# Designing a minibinder against an XRE family regulator from Paracoccaceae

A tyrosine on one helix was the landmark of this site, with a histidine-bearing loop and several arginines nearby. The target was an XRE family transcriptional regulator from Paracoccaceae, possibly just one domain of it, and the binder was a 92-residue miniprotein. All structures and effects described here came from computation, and none was measured in the lab.

Target sequence: MENEWPLILGTAYADHIGKSLYTVAARVGVHSRFFERLAGSSGCRVDTYNAVMGWFDENWPADLAWPEAVPRPSTRAPKRKRRAA

Starting binder: GPKFKSLEELAEFVKKLLEKYGAVEVSLPEELPEDLRELGIIMVSIEYEDGSAISFAMSLEKGPYPLEKDNEEFVKNNEYYKKLLEEYEKAQ

Here is the predicted structure of the unmutated complex.
Amino acid sequence: MENEWPLILGTAYADHIGKSLYTVAARVGVHSRFFERLAGSSGCRVDTYNAVMGWFDENWPADLAWPEAVPRPSTRAPKRKRRAA
Amino acid sequence: GPKFKSLEELAEFVKKLLEKYGAVEVSLPEELPEDLRELGIIMVSIEYEDGSAISFAMSLEKGPYPLEKDNEEFVKNNEYYKKLLEEYEKAQ
């Protein structure tokens, strides 16, 4: 939905691990230039967005703060009372 | 041994195979960031007409694989990834 959020996460993650955005995209499994293009582009597909956000949520380093401006997916809290599986 | 003699030959195989399915970008080691350059891989990126895209690695010893396991469902369930794996195994 918000294109800035994956870029914020990608940049922080890349910076933290000392690798390029290309390497981060390759780890996530999206197009290798995903973050480069997002920096110059206004959009991406919802399923790609969800895959990227989910990957960062699941793989965020324990010693790196999740940026406050970015909503964190709720993939870590499955509930029987909710619609989500 | 491996059917392909070089990463350049492998890249050409992949480009020819996948170009009819979408926009394919294959990156040879000299085009990769330093940390990926030494892995002996090419990186394959596929972009569909609807703007969705995936990427994965290949090497002379190993067919297509996601660089990391944590997103393997997203990558491995992709139709073109499955097609490439099928054709790669036939070529061995």
């Amino acid at each position: 939905m918000e294109n800035e959020w994956p870029l914020i996460l990608g940049t922080a993650y890349a910076d933290h691990i000392g690798k390029s955005l290309y390497t981060v995209a390759a780890r996530v499994g999206v197009h290798s230039r995903f973050f480069e293009r997002l920096a110059g582009s206004s959009g991406c597909r919802v399923d790609t967005y969800n895959a990227v956000m989910g990957w960062f949520d699941e793989n965020w380093p324990a010693d790196l703060a999740w940026p406050e401006a970015v909503p964190r997916p709720s993939t870590r809290a499955p509930k029987r009372k909710r619609r989500a599986a | 041994g491996p059917k392909f003699k070089s990463l350049e030959e492998l890249a050409e195989f992949v480009k020819k195979l996948l170009e009819k399915y979408g926009a394919v970008e294959v990156s040879l080691p000299e085009e990769l960031p330093e940390d990926l350059r030494e892995l002996g891989i090419i990186m394959v990126s596929i972009e569909y007409e609807d703007g969705s895209a995936i990427s994965f690695a290949m090497s002379l010893e190993k067919g297509p694989y996601p660089l990391e396991k944590d997103n393997e469902e997203f990558v491995k369930n992709n139709e073109y990834y499955k097609k490439l794996l099928e054709e790669y195994e036939k070529a061995q």

In the starting model, binder strands lay along the target's Gly29 to Arg33 loop, a binder loop covered the target's Tyr22, and acidic side chains paired with its Arg27, Arg33, Arg37 and Arg45. A script chose the changes, which are always in the binder. Each mutant was built on and compared with the best design so far, called the reference.

## 1. S27H + M43F + L85K

On the binder's strands, Ser27 hydrogen-bonded to target Tyr22, and Met43 lay against target Tyr22 and Ala26. Helical Leu85 was off the interface. Predicted binding was improved, and this mutant became the reference.

His27 met the target's Tyr22 and Arg33 and hydrogen-bonded to its Ser32, while Phe43 touched the same tyrosine and serine. Lys85 made no contact. The two rings plausibly enclosed the tyrosine better, though no single change can take the credit.

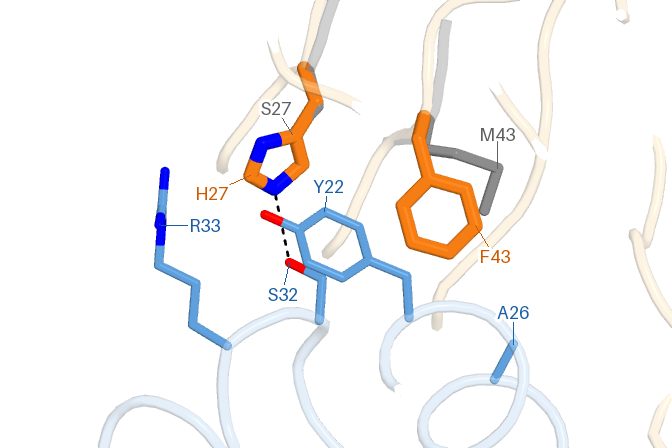
M43F and S27H near target Tyr22, Ala26, Ser32 and Arg33, with old side chains gray, new ones orange and target residues blue. These views use one predicted model apiece and draw its polar contacts as dashes; a bond that most other predictions lack is treated as absent in the text.

## 2. P33R + S52D

Binder Pro33 rested in a loop against target Ser20 and Tyr22, while Ser52, on the third strand, only grazed target Gly29. The pair was disfavored by the calculation and dropped.

The mutant could not be placed reliably, so its contacts were unknown. Proline stiffens a loop and offers a compact nonpolar surface, both of which a flexible arginine may have sacrificed.

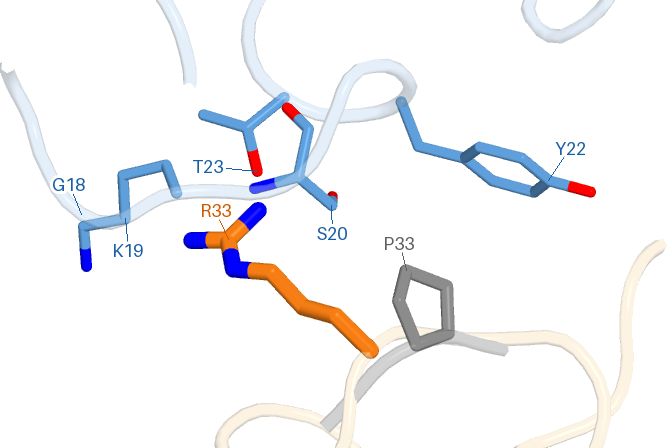
P33R beside target Lys19, Ser20, Tyr22 and Thr23.

## 3. F74A

Phe74, in the binder's second helix, had touched target Ala51 at the start but had no lasting contact in the reference. The modelled interface improved, and the change was kept.

Ala74 did not reach the target either, but nearby binder Asp70 now lay against target Arg27. Removing the ring may have let the helix settle differently, although the contacts explain little here.

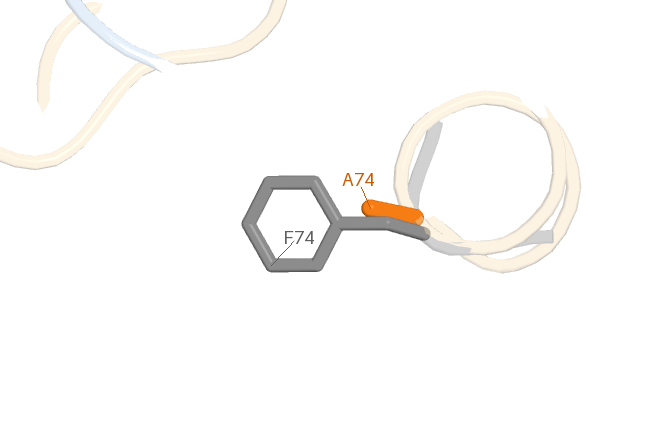
F74A, with no target residue near enough to be drawn.

## 4. P33E + F43N

Binder Pro33 and Phe43 both bordered target Tyr22, and also touched target Ser20 and Ser32, respectively. These changes were predicted to weaken binding greatly and were discarded.

No dependable binding geometry emerged. Replacing two nonpolar rings with polar side chains probably stripped away the surface against which the tyrosine sat.

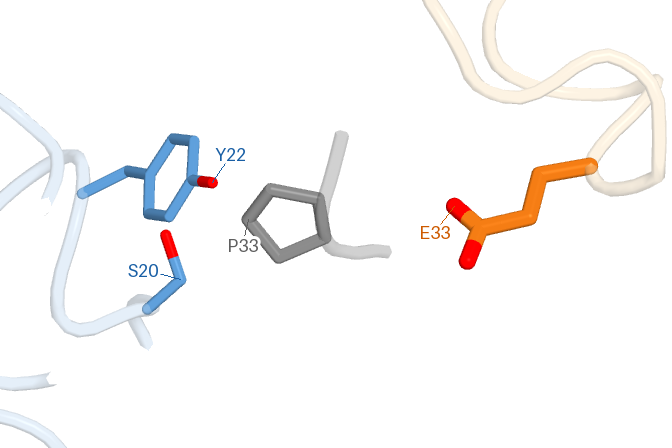
P33E next to target Ser20 and Tyr22.

## 5. H27V + P33V + D35S

Binder His27 bridged target Tyr22, Ser32 and Arg33, and Pro33 covered target Ser20 and Tyr22. The loop residue Asp35 touched target Lys19 and hydrogen-bonded to target Ser20 and Thr23. Predicted binding was sharply reduced, so the reference stood.

The model gave no trustworthy complex. Valine cannot make histidine's side-chain hydrogen bonds, and serine lacks aspartate's charge and reach, so several supports may have gone at once.

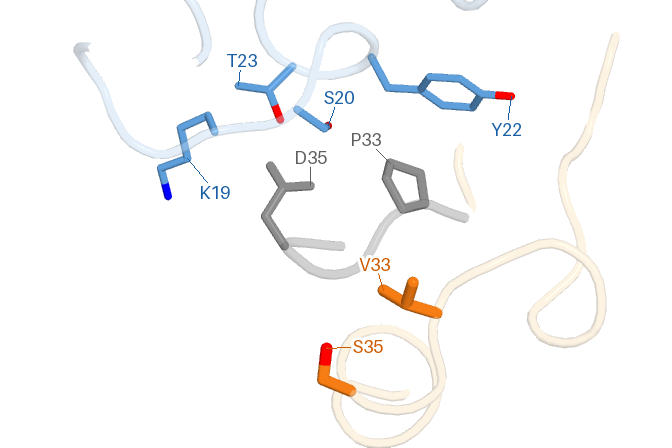
D35S and P33V facing target Lys19, Ser20, Tyr22 and Thr23.

## 6. S45H

Ser45, on the binder's second strand, sat against target His31 and hydrogen-bonded to the backbone of target Ser32. This lone change was strongly disfavored by the calculation and was not retained.

The binder's placement became uncertain. A small hydroxyl can approach a backbone closely, whereas an imidazole probably could not fit the same space.

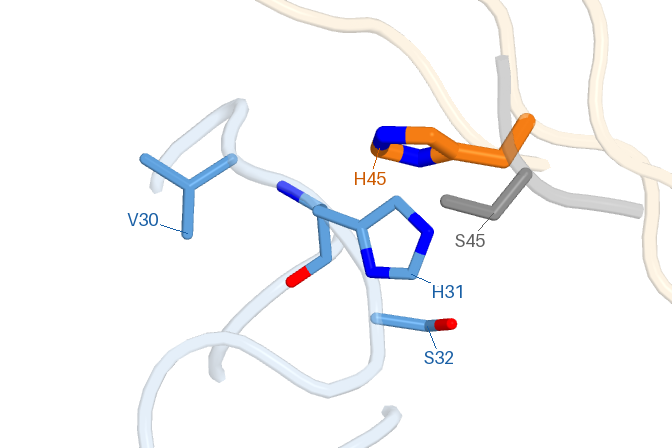
S45H alongside target Val30, His31 and Ser32.

## 7. G1M + F43I + D70F

The binder's Gly1 was off the interface, and Phe43 touched target Tyr22 and Ser32. Helical Asp70 contacted target Trp55 and formed a salt bridge with target Arg27. The modelled interface deteriorated badly, and the mutant was set aside.

Met1 made no contact, Ile43 kept only the tyrosine, and Phe70 retained its neighbors without the charge pairing. Despite some new polar contacts elsewhere, binder His27 lost its hydrogen bond to target Ser32, and binder Asp35 lost part of its hold. A branched side chain at 43 may have supported this region less well than a flat ring.

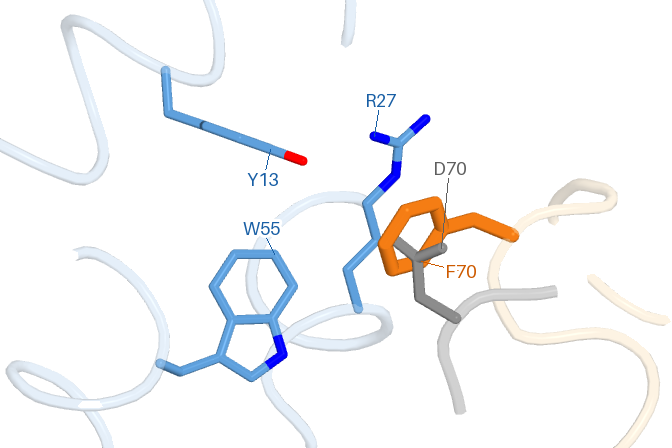
D70F with target Tyr13, Arg27 and Trp55.

## 8. E49Q + G51K + A53F

Binder Glu49 and Gly51 brushed target Arg45, the glycine also skimming target Thr48. On the third strand, Ala53 nestled against target Val30 and His31 and shared a backbone hydrogen bond with target Gly29. The combination was expected to reduce affinity substantially and went no further.

Its docking was unresolved. Phenylalanine may have forced the backbones apart, and losing an acid while adding a lysine near an arginine could have made matters worse.

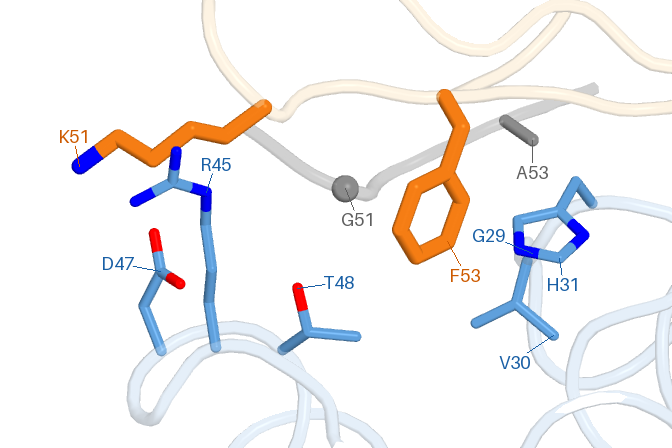
A53F and G51K near target Gly29, Val30, His31, Arg45 and Thr48.

## 9. H27L + E47T + D70Y

Binder His27 spanned target Tyr22, Ser32 and Arg33. Glu47, on the second strand, touched target His31 and paired with target Arg37, while Asp70 paired with target Arg27 beside Trp55. Predicted binding was reduced, leaving the reference in place.

Leu27 reached only the tyrosine, Thr47 only the histidine, and Tyr70 stayed against the arginine and tryptophan. The likely cost was polar, since both salt bridges and the hydrogen bond from position 27 disappeared.

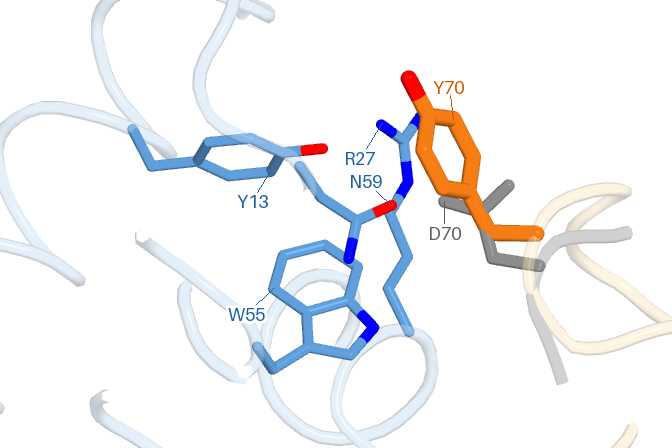
D70Y among target Tyr13, Arg27, Trp55 and Asn59.

## 10. E25A + D35T + D50H

Glu25, on the binder's first strand, hydrogen-bonded to target His31 and formed a salt bridge with target Arg33. Binder Asp35 held target Lys19, Ser20 and Thr23, and the backbone of binder Asp50 bonded to target Arg45 and Thr48. The calculation heavily disfavored this mutant, which was dropped.

No credible arrangement was found. Removing three acids opposite a basic surface probably hurt, but their separate contributions remained unknown.

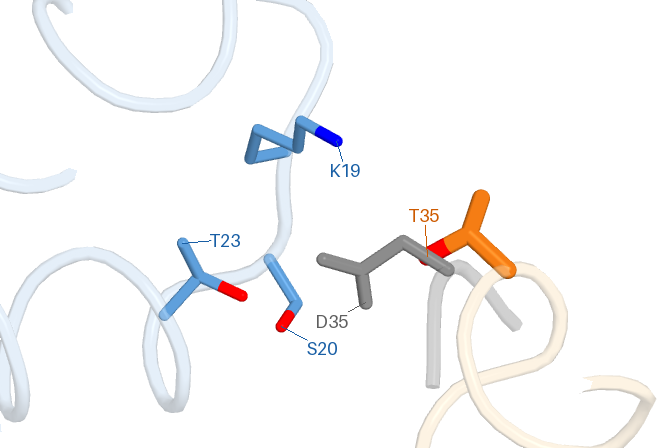
D35T opposite target Lys19, Ser20 and Thr23.

## 11. L17E + N71A

Leu17, in the binder's first helix, made no target contact. Asn71, in the second, touched target Arg27 and hydrogen-bonded to the backbone of target Ala26. The pair was predicted to strengthen binding and was carried forward.

Glu17 stayed off the interface, Ala71 only grazed target Ala26, and binder Asp70 lost its salt bridge to target Arg27. The contacts did not account for the gain. Alanine's preference for helices or the added negative charge might have helped.

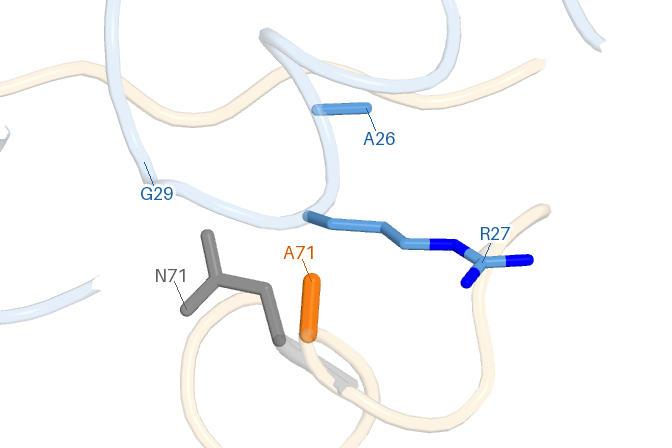
N71A beside target Ala26, Arg27 and Gly29.

## 12. E47P

Binder Glu47 lay against target His31 and formed a salt bridge with target Arg37. The modelled interface deteriorated severely, and the glutamate was retained.

Pro47 scarcely reached the histidine and lost the salt bridge. Binder Glu25, Ser45 and Asp50 also lost contacts. Proline lacks a backbone NH and suits strands poorly, so it probably disturbed the sheet as well as removing a charge.

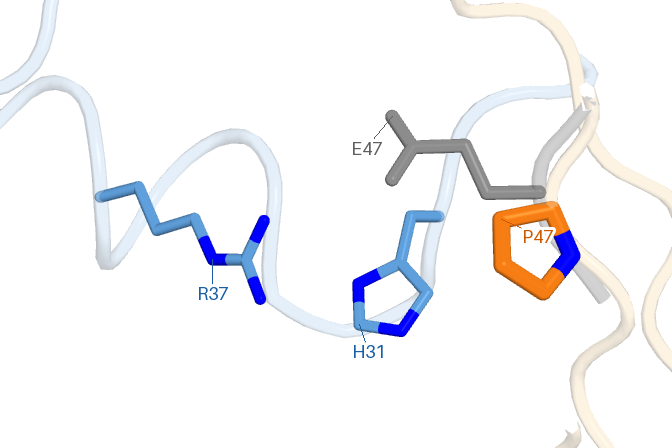
E47P with target His31 and Arg37.

## 13. H27F + S52N + A53N

Binder His27 contacted target Tyr22, Ser32 and Arg33. Ser52 skimmed target Gly29, and Ala53 fitted against the target's Gly29 to His31 stretch. A large loss of affinity was predicted, and the mutant was discarded.

The complex was too uncertain to read. Phenylalanine kept a ring but not its hydrogen-bonding nitrogens, and asparagine at 53 may have crowded the target loop.

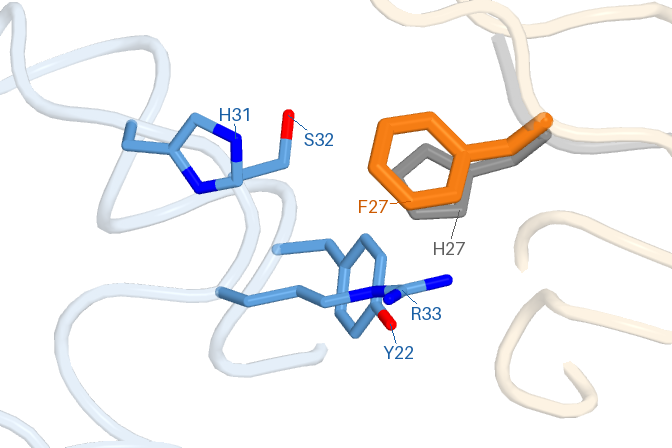
H27F amid target Tyr22, His31, Ser32 and Arg33.

## 14. A23K + L67H + D70A

Neither Ala23 on the binder's first strand nor Leu67 in a loop had a persistent target contact, while Asp70 leaned on target Arg27. The mutant was favored by the calculation and became the reference.

His67 touched and hydrogen-bonded to target Thr23, Ala70 stayed against the arginine, and Lys23 made no contact. Binder Ser45 and Ser55 gained hydrogen bonds to target Ser32 and Val30, respectively, while Ala53 lost its bond to target Gly29. The new histidine was a plausible contributor, though never tested alone.

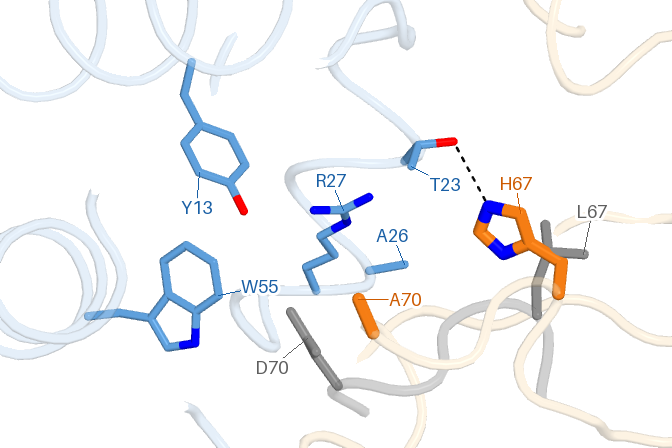
D70A and L67H near target Tyr13, Thr23, Ala26, Arg27 and Trp55.

## 15. H27L + E31D + I54T

Binder His27 still joined target Tyr22, Ser32 and Arg33. The loop residue Glu31 lightly touched the tyrosine, and strand residue Ile54 brushed target Gly29 and Val30. Predicted binding was greatly reduced, so none of these changes was kept.

Asp31 and Thr54 remained marginal. Leu27 again contacted only the tyrosine, and binder Asp35 let go of target Lys19 and Ser20. Losing the histidine's polar link seemed the likeliest cause.

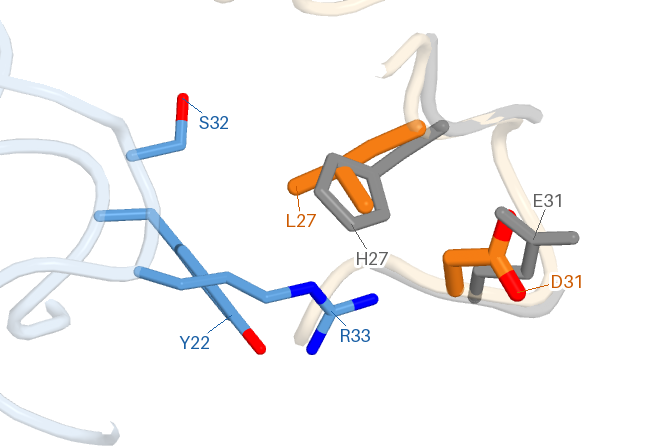
H27L and E31D by target Tyr22, Ser32 and Arg33.

## 16. I54T + A70E

Binder Ile54 grazed target Gly29 and Val30, and Ala70 rested against target Arg27. Predicted binding was essentially unchanged, and the reference stayed.

Glu70 formed a salt bridge with the arginine, Thr54 made only glancing contacts, and binder Glu25 lost its hydrogen bond to target His31. Unless the effects cancelled, a charge pair at 70 added little, and I54T was probably not the main problem in mutant 15.

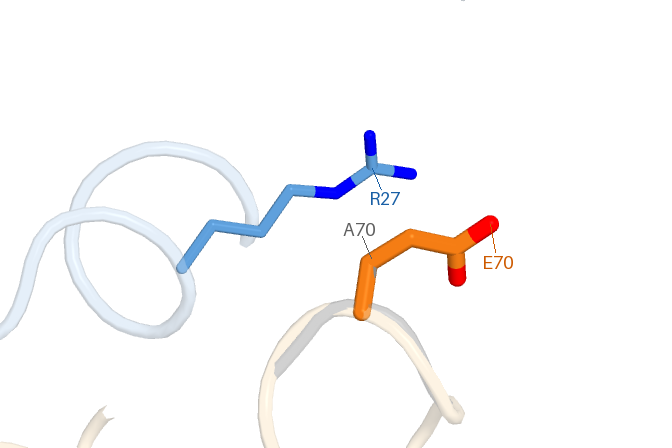
A70E next to target Arg27.

## 17. H27A + H67T + E68W

Binder His27 engaged target Tyr22, Ser32 and Arg33, His67 hydrogen-bonded to target Thr23, and neighboring Glu68 formed a salt bridge with target Arg27. The changes were expected to reduce affinity markedly and were rejected.

No reliable complex was obtained. Polar links were probably lost in two separate patches, and the bulky tryptophan may also have fitted poorly.

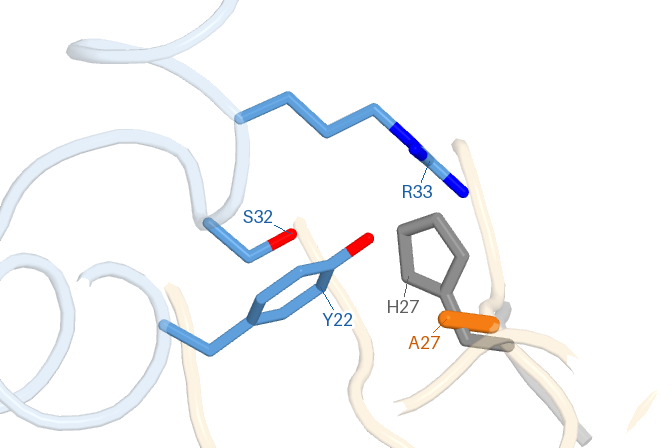
H27A facing target Tyr22, Ser32 and Arg33.

## What the predictions favored

Mutant 14 was the best design overall, with a confidently modelled interface and predicted binding far better than at the start. It carried L17E + A23K + S27H + M43F + L67H + D70A + N71A + F74A + L85K.

Final binder: GPKFKSLEELAEFVKKELEKYGKVEVHLPEELPEDLRELGIIFVSIEYEDGSAISFAMSLEKGPYPHEKAAEEAVKNNEYYKKLKEEYEKAQ

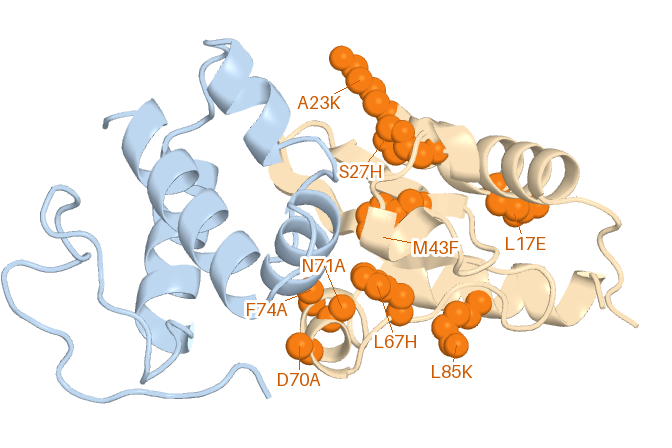
The final complex, with the target pale blue, the binder pale orange and side chains that differ from the start as orange spheres.

The predictions favored surrounding target Tyr22 with rings and nonpolar side chains, supplied by binder His27, Leu32, Pro33, Leu36 and Phe43. Histidine at 27 also reached target Ser32 and Arg33, and every mutant replacing it fared worse, though always with other changes present. Along the target's Gly29 to Ser32 loop, the models preferred small residues: Ser45, Ala53 and Ser55.

Around this core, the favored design used acids, with binder Glu25 opposite target Arg33, Glu47 opposite Arg37, Glu68 opposite Arg27, and Asp35 at Ser20 and Thr23. Binder His67 also bonded to target Thr23, while alanine sufficed at binder positions 70, 71 and 74.

The clearest things to avoid, each shown by a single change, were a bulky histidine at binder position 45 and proline at 47. Combined changes also argued against enlarging Ala53, replacing Pro33 or Phe43, and stripping the acids that faced the target's basic residues.